Student: The target is the arsenic resistance operon repressor ArsR from Actinomycetes: MVREPLGEEAAAELARMFKALSDPVRLRLLSLIASYEGGEACVCDLTGPFDVSQPTISHHLKVLREAGLVGSERRGTWVYYWVLPAALAKLSALLQAGAVPAGAVPAGAGAVPAEAGA

The starting antibody Fv is: VH: EVQLVQSGAEVKKPGESLKISCKGSGYTSTPPWSGWVRQMPGKGLEWMGLIFLRDMKPEYSPSFQGQVTISADKSITTAYLQWSSLKASDTAMYYCARAEPTIDGAMKSWGQGTLVTVSS VL: DIVMTQTPLSSPVTLGQPASISCRSSQSLEDEEDINTLSWLQQRPGQPPRLLIYEISNRASGVPDRFSGSGAGTDFTLKISRVEAEDVGVYYCMQSLEDPRTFGGGTKVEIK

Predicted complex (target, then binder):
Amino acid sequence: MVREPLGEEAAAELARMFKALSDPVRLRLLSLIASYEGGEACVCDLTGPFDVSQPTISHHLKVLREAGLVGSERRGTWVYYWVLPAALAKLSALLQAGAVPAGAVPAGAGAVPAEAGA
Amino acid sequence: EVQLVQSGAEVKKPGESLKISCKGSGYTSTPPWSGWVRQMPGKGLEWMGLIFLRDMKPEYSPSFQGQVTISADKSITTAYLQWSSLKASDTAMYYCARAEPTIDGAMKSWGQGTLVTVSS
Amino acid sequence: DIVMTQTPLSSPVTLGQPASISCRSSQSLEDEEDINTLSWLQQRPGQPPRLLIYEISNRASGVPDRFSGSGAGTDFTLKISRVEAEDVGVYYCMQSLEDPRTFGGGTKVEIK
């Protein structure tokens, strides 16, 4: 929720996330990871949907990880990835800055419904 | 800020059991794993193993397989290291350490250590 | 197991002078998915270890810029451009490419 102008550090953090997402392959990767049951995907399953090599997919995943958008964990031979909910919440809060924040509804007043799916 | 607080120093006799703990706080995201590192008196660091916190599965260094048990509670706030039968050679400092989701390969957070002394 | 070999074992240094610590792995730490699986730890006297450098060259939060890491393949270096009194301690490299994770034997930095 943005009640004040972004500070310098917050703006830099969000800018890094947006830069990482300004690539169609990385957007598709983020979406694909989020679509897996359990919320995580093996790198082995992430290469097939794309017309690029596994090293190229691994590079894109590294960009997402360094931007703070995905977490990863090596389990034996394979690395698993998942989307970081806190990062997505920060992006969503900024993009919805013009909406009535959930925390801004006065106590005892009728609630203004939050927009779904924005 | 992430903080790891370990249980206090222990003085034990050979053959006794022991369970030490590492309680974490200040997380914004669940860490990938919680690990344990042994440092024998005057020596370097030794990796003992970890528990993956998303699926609660432990993995052990071969030197420690069957020697200790690594576990965590369901809330993922506390990890444990335990022995069923201590030996004098288990005398050491034991550190817990945890990764961050974006830095799986490094131990960003460290506990203060638990000194375990095993003597007859 | 990947063996990590550190040199020197001890590095006495005059205040304000540079220090350089070498770490060599028994096999390449490069991986198609995450080729930066080398980190450096600092352990000050009487304290737990702390992370200095992750992924070969990235400084952890709060680590002064006089610390730098470099290397590739099997050969890695930690440099302290100007040693300060607070830099006294033992430095360890660690690989996280394969389980078990392994540490170098440590390098003691001390003021002479």

Tutor: All structures here are computer models, and the effects on binding are predicted from them rather than measured.

Student: Numbering each chain sequentially, what does heavy F52Y do?

Tutor: Heavy F52 is in CDR-H2, but the starting design has no reliably modelled pose, so its partners are unknown. Adding a hydroxyl to the ring is predicted to be harmful. The mutant's placement is also uncertain, so contacts cannot say why.

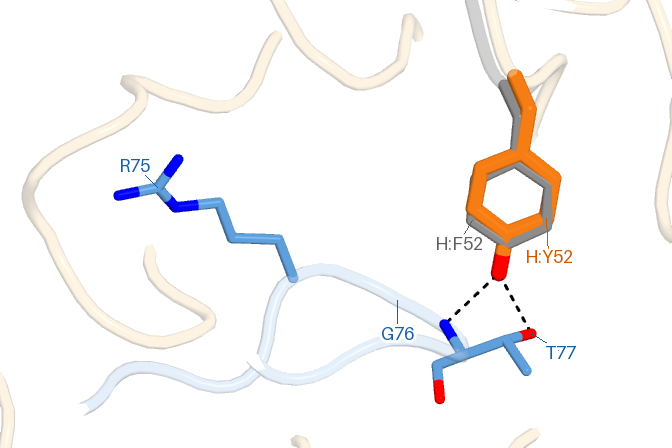
Heavy F52Y near target R75, G76 and T77, with the old binder laid onto the new pose, the old side chain gray, the new one orange and target residues blue. Each close-up shows one of several predicted models, with close polar atoms joined by dashes; the text counts only contacts that most of the models share.

Student: What about heavy P101I, in CDR-H3?

Tutor: This proline has no contacts we can trust either. Isoleucine is predicted to be harmful, and the docking stays unresolved. The start remains the current lead.

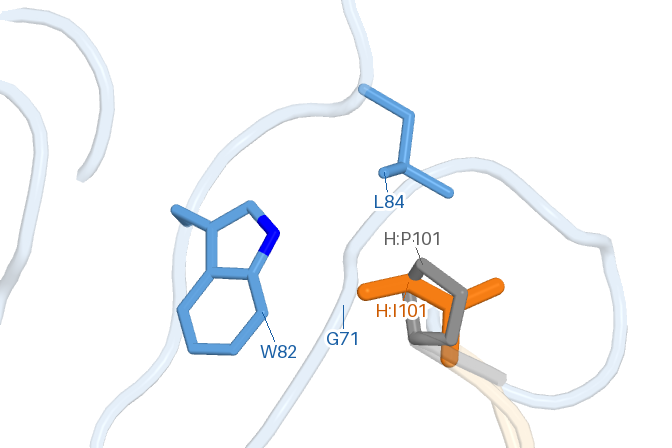
Heavy P101I with target G71, W82 and L84.

Student: And heavy P101S/light N36W?

Tutor: Light N36 lies in CDR-L1, and neither original residue has known partners. The prediction for this pair is harmful. No dependable pose emerges, and the mutant cannot separate the two changes.

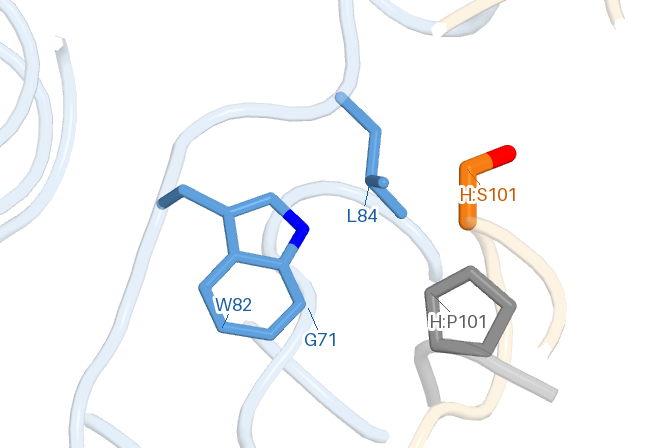
Heavy P101S with target G71, W82 and L84.

Student: How does heavy P101R/D104T fare?

Tutor: Both changes fall in CDR-H3, whose contacts are still undefined. Together they are predicted to be harmful. The loop becomes more positive, but without a settled pose that cannot be tied to the result.

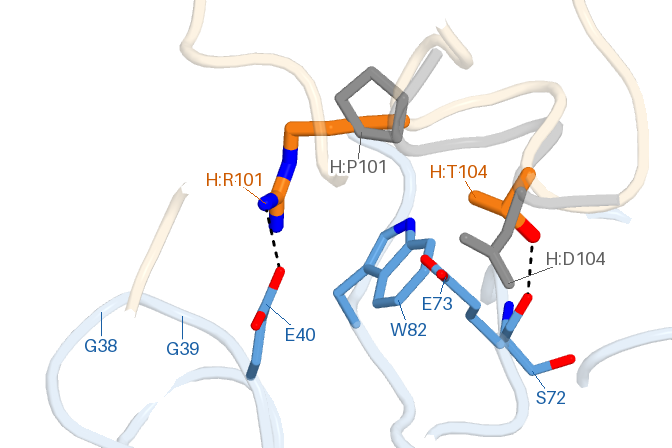
Heavy P101R/D104T near target E40, S72, E73 and W82, with the old binder laid onto the new pose.

Student: What happens with heavy R54W/light E55Q?

Tutor: That removes a charge each from CDR-H2 and CDR-L2, again with no established partners. It is predicted to be harmful, and the modelled complex is too uncertain to offer a reason.

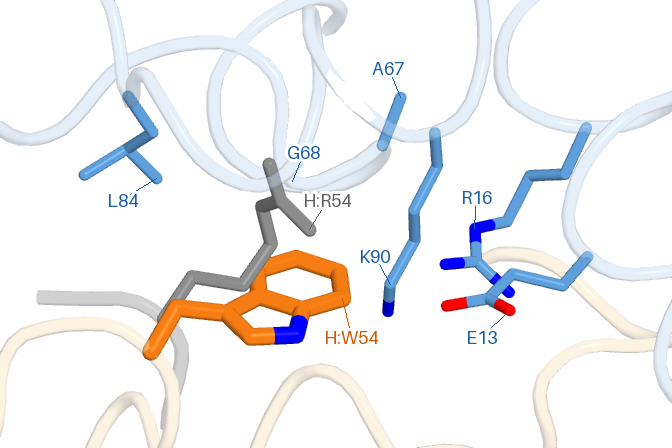
Heavy R54W near target E13, R16, L84 and K90, with the old binder laid onto the new pose.

Student: And heavy P101S by itself?

Tutor: With the proline's contacts still unknown, serine alone is also predicted to be harmful, and the pose remains unclear. Since both a small polar residue and a larger hydrophobic one lose to proline, its restriction of the backbone may help shape CDR-H3.

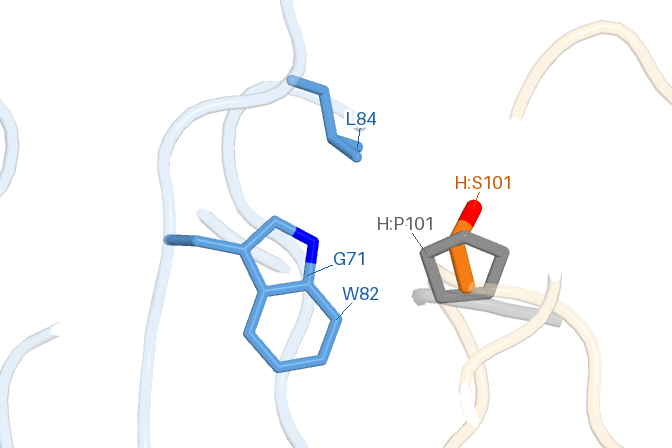
Heavy P101S alone, with target G71, W82 and L84.

Student: What does heavy W33S do?

Tutor: Heavy W33 is a bulky CDR-H1 residue with no assignable contacts. Serine is predicted to be helpful. The antibody now takes a credible pose, with heavy S33 just brushing target E73. So light a contact suggests that the benefit comes mainly from removing an obstructing ring. This mutant becomes the current lead.

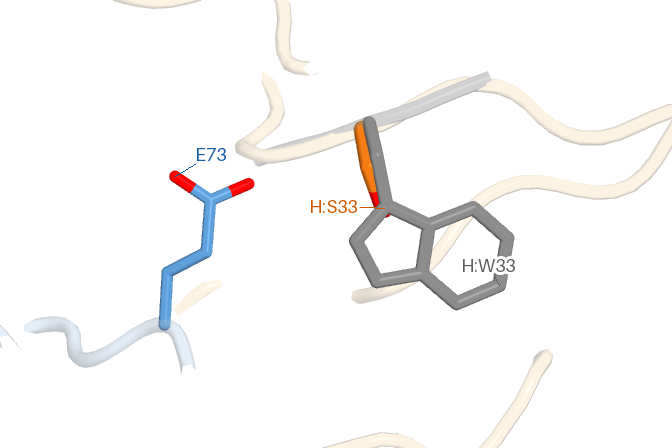
Heavy W33S with target E73.

Student: On that background, what about heavy D104L?

Tutor: Heavy D104, in CDR-H3, only grazes target R65. The change is predicted to be helpful and is carried forward. Leucine rests against target S72, E73 and V79, although heavy T102 loses its packing against target R65. A nonpolar side chain probably covers these strands more easily than a carboxylate, which is costly to strip of water.

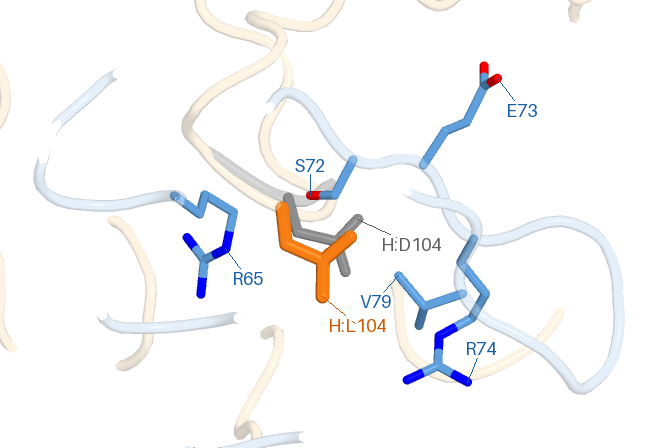
Heavy D104L with target R65, S72, E73, R74 and V79.

Student: And heavy R54L?

Tutor: In the current lead, heavy R54 forms a salt bridge with target E40 and lies against target W82, though it is near the like charge of target R75. Replacing it is predicted to be harmful. Leucine only skims target E40 and R75, so the bridge and packing seem to be worth more than relief from repulsion. Arginine stays.

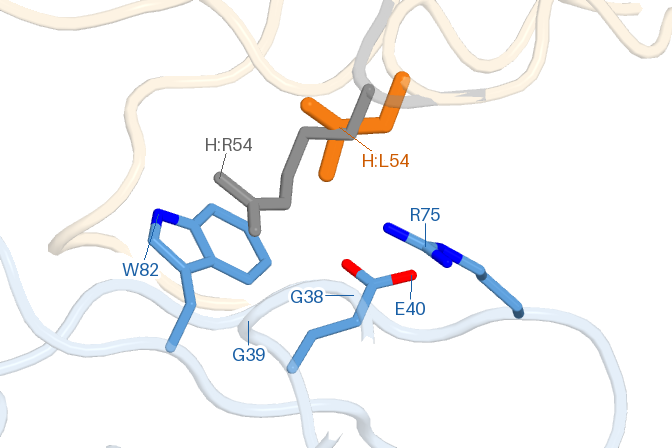
Heavy R54L with target E40, R75 and W82.

Student: How about heavy D55T/light T37L?

Tutor: Heavy D55, in CDR-H2, has a marginal contact with target R75, and light T37, in CDR-L1, has no consistent partner. This pair is predicted to be helpful, so both changes join the current lead. Heavy T55 still just reaches target R75, and light L37 brushes target R74. Nearby, light E32 gains a salt bridge with target R74, while light E33 trades packing against target V79 for a hydrogen bond to target S58. CDR-L1 may be presenting its acidic residues better, but neither change can be credited alone.

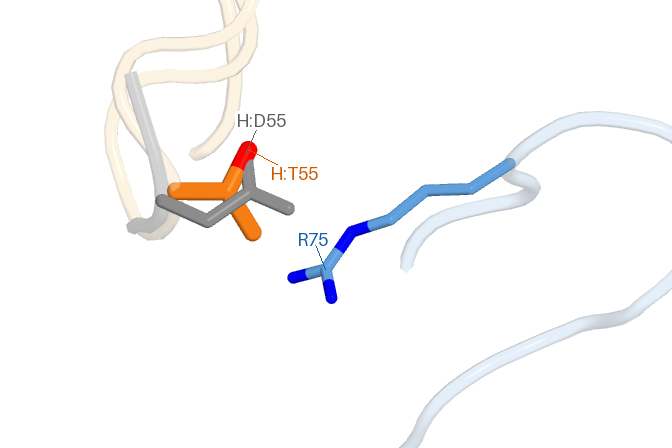
Heavy D55T with target R75.

Student: What comes of heavy S33Y/light E32F?

Tutor: Heavy S33 lightly contacts target E73, and light E32 holds that bridge to target R74. Here the predicted effect is harmful. Tyrosine makes no more contact than serine, while phenylalanine packs against target Q54 and W78 and gives up the bridge. Lost charge pairing, renewed bulk at heavy position 33, or both could be responsible.

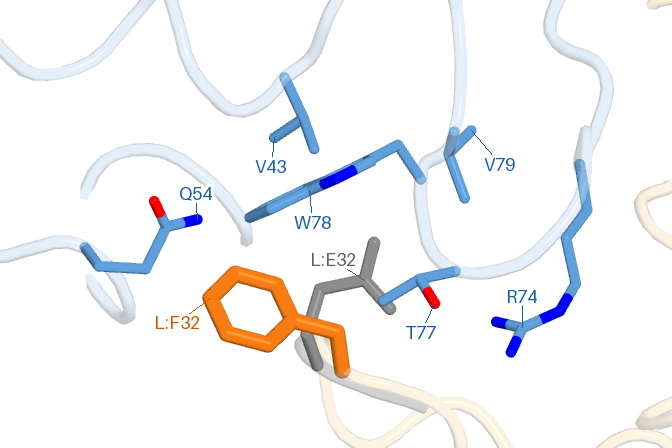
Light E32F with target Q54, R74 and W78.

Student: And heavy T28I/R54L?

Tutor: Heavy T28, in CDR-H1, grazes target A86, and heavy R54 still engages target E40 and W82. This mutant is predicted to be very harmful. Isoleucine keeps the faint contact, and leucine lies against target W82 but cannot bridge to target E40. Light E33 also loses its hydrogen bond to target S58 and its packing against target Y81. The missing arginine probably contributes, given its earlier result, but the larger drop cannot be assigned to one change.

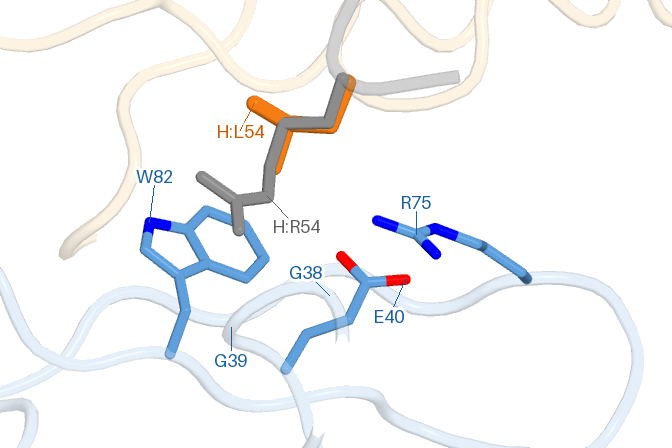
Heavy R54L with target G38, G39, E40, R75 and W82.

Student: What about heavy F52W/light E55Q?

Tutor: Heavy F52 sits against target E73 and R75, and light E55 makes a salt bridge with target R65. Changing both is predicted to be strongly harmful, so the current lead stands. Tryptophan keeps the same partners, but glutamine has no lasting contact. Heavy T102 loses a backbone hydrogen bond to target R65, and light E33 lets go of target V43 and S58, although heavy R54 gains a hydrogen bond to the backbone of target G38. A disrupted network around target R65 is a plausible cause, though the larger ring may also shift the fit.

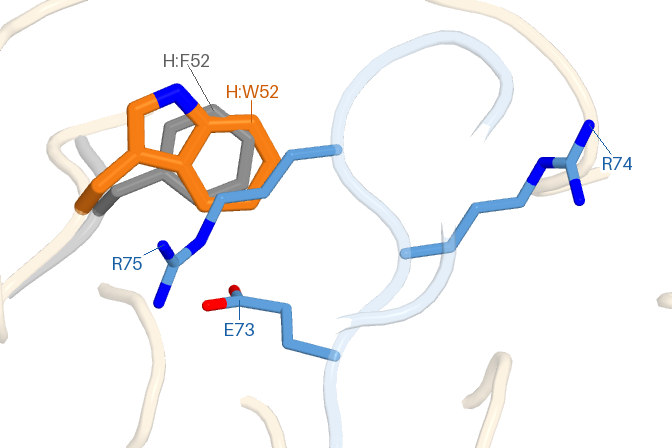
Heavy F52W with target E73, R74 and R75.

Student: And heavy T30P/light E30L?

Tutor: These residues, in CDR-H1 and CDR-L1, make no consistent contact with the target. The pair is predicted to be helpful and is kept. Neither new residue has a steady partner either, so contacts do not explain the gain. An effect on loop shape is possible.

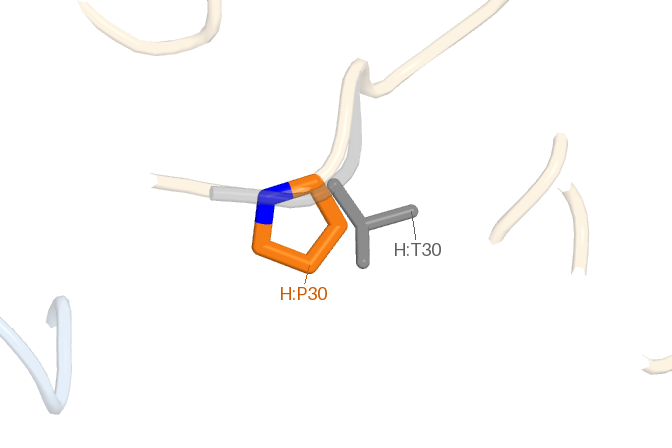
Heavy T30P, with no target residue close enough to draw.

Student: Which design comes out best overall?

Tutor: That last mutant, which carries heavy T30P/W33S/D55T/D104L and light E30L/T37L. It is predicted to bind far better than the start, with a confidently modelled interface. Its sequence is: VH: EVQLVQSGAEVKKPGESLKISCKGSGYTSPPPSSGWVRQMPGKGLEWMGLIFLRTMKPEYSPSFQGQVTISADKSITTAYLQWSSLKASDTAMYYCARAEPTILGAMKSWGQGTLVTVSS VL: DIVMTQTPLSSPVTLGQPASISCRSSQSLLDEEDINLLSWLQQRPGQPPRLLIYEISNRASGVPDRFSGSGAGTDFTLKISRVEAEDVGVYYCMQSLEDPRTFGGGTKVEIK

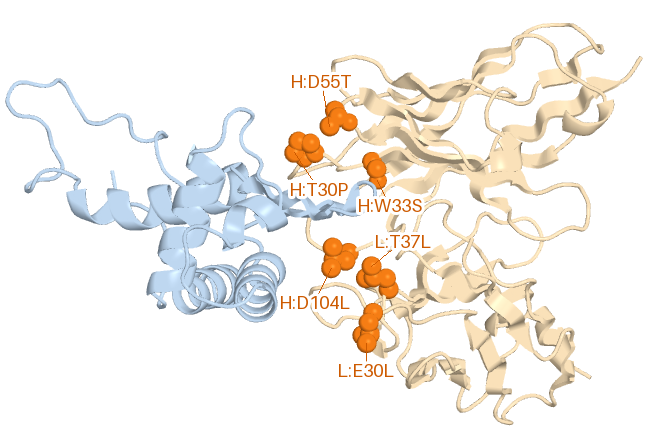
The final complex, with the target pale blue, the binder pale orange and side chains that differ from the start as orange spheres.

Student: So what does this target want from a binder?

Tutor: The predictions favor matched charges around a closely packed patch on the target's strands. Acidic light-chain residues meet its arginines: light E32 pairs with target R74, and light E33 and E55 with target R65. Heavy R54 supplies the positive partner for target E40.

For packing, they favor heavy F52 against target E73 and R75, heavy P32 against target E73 and W82, and a hydrophobic heavy L104, which ends up against target R65. Heavy S33 is small and polar, and hydrogen bonds to target E73 in the final model. Heavy P101 rests on target L84 and bonds backbone to backbone with target S72, while the backbones of heavy T102 and light L97 bond to target R65 and R74, respectively.

The predictions argue against bulk at heavy position 33, replacing heavy P101, enlarging heavy F52, and trading salt bridges for neutral side chains, though the evidence for the light-chain bridges comes only from paired changes.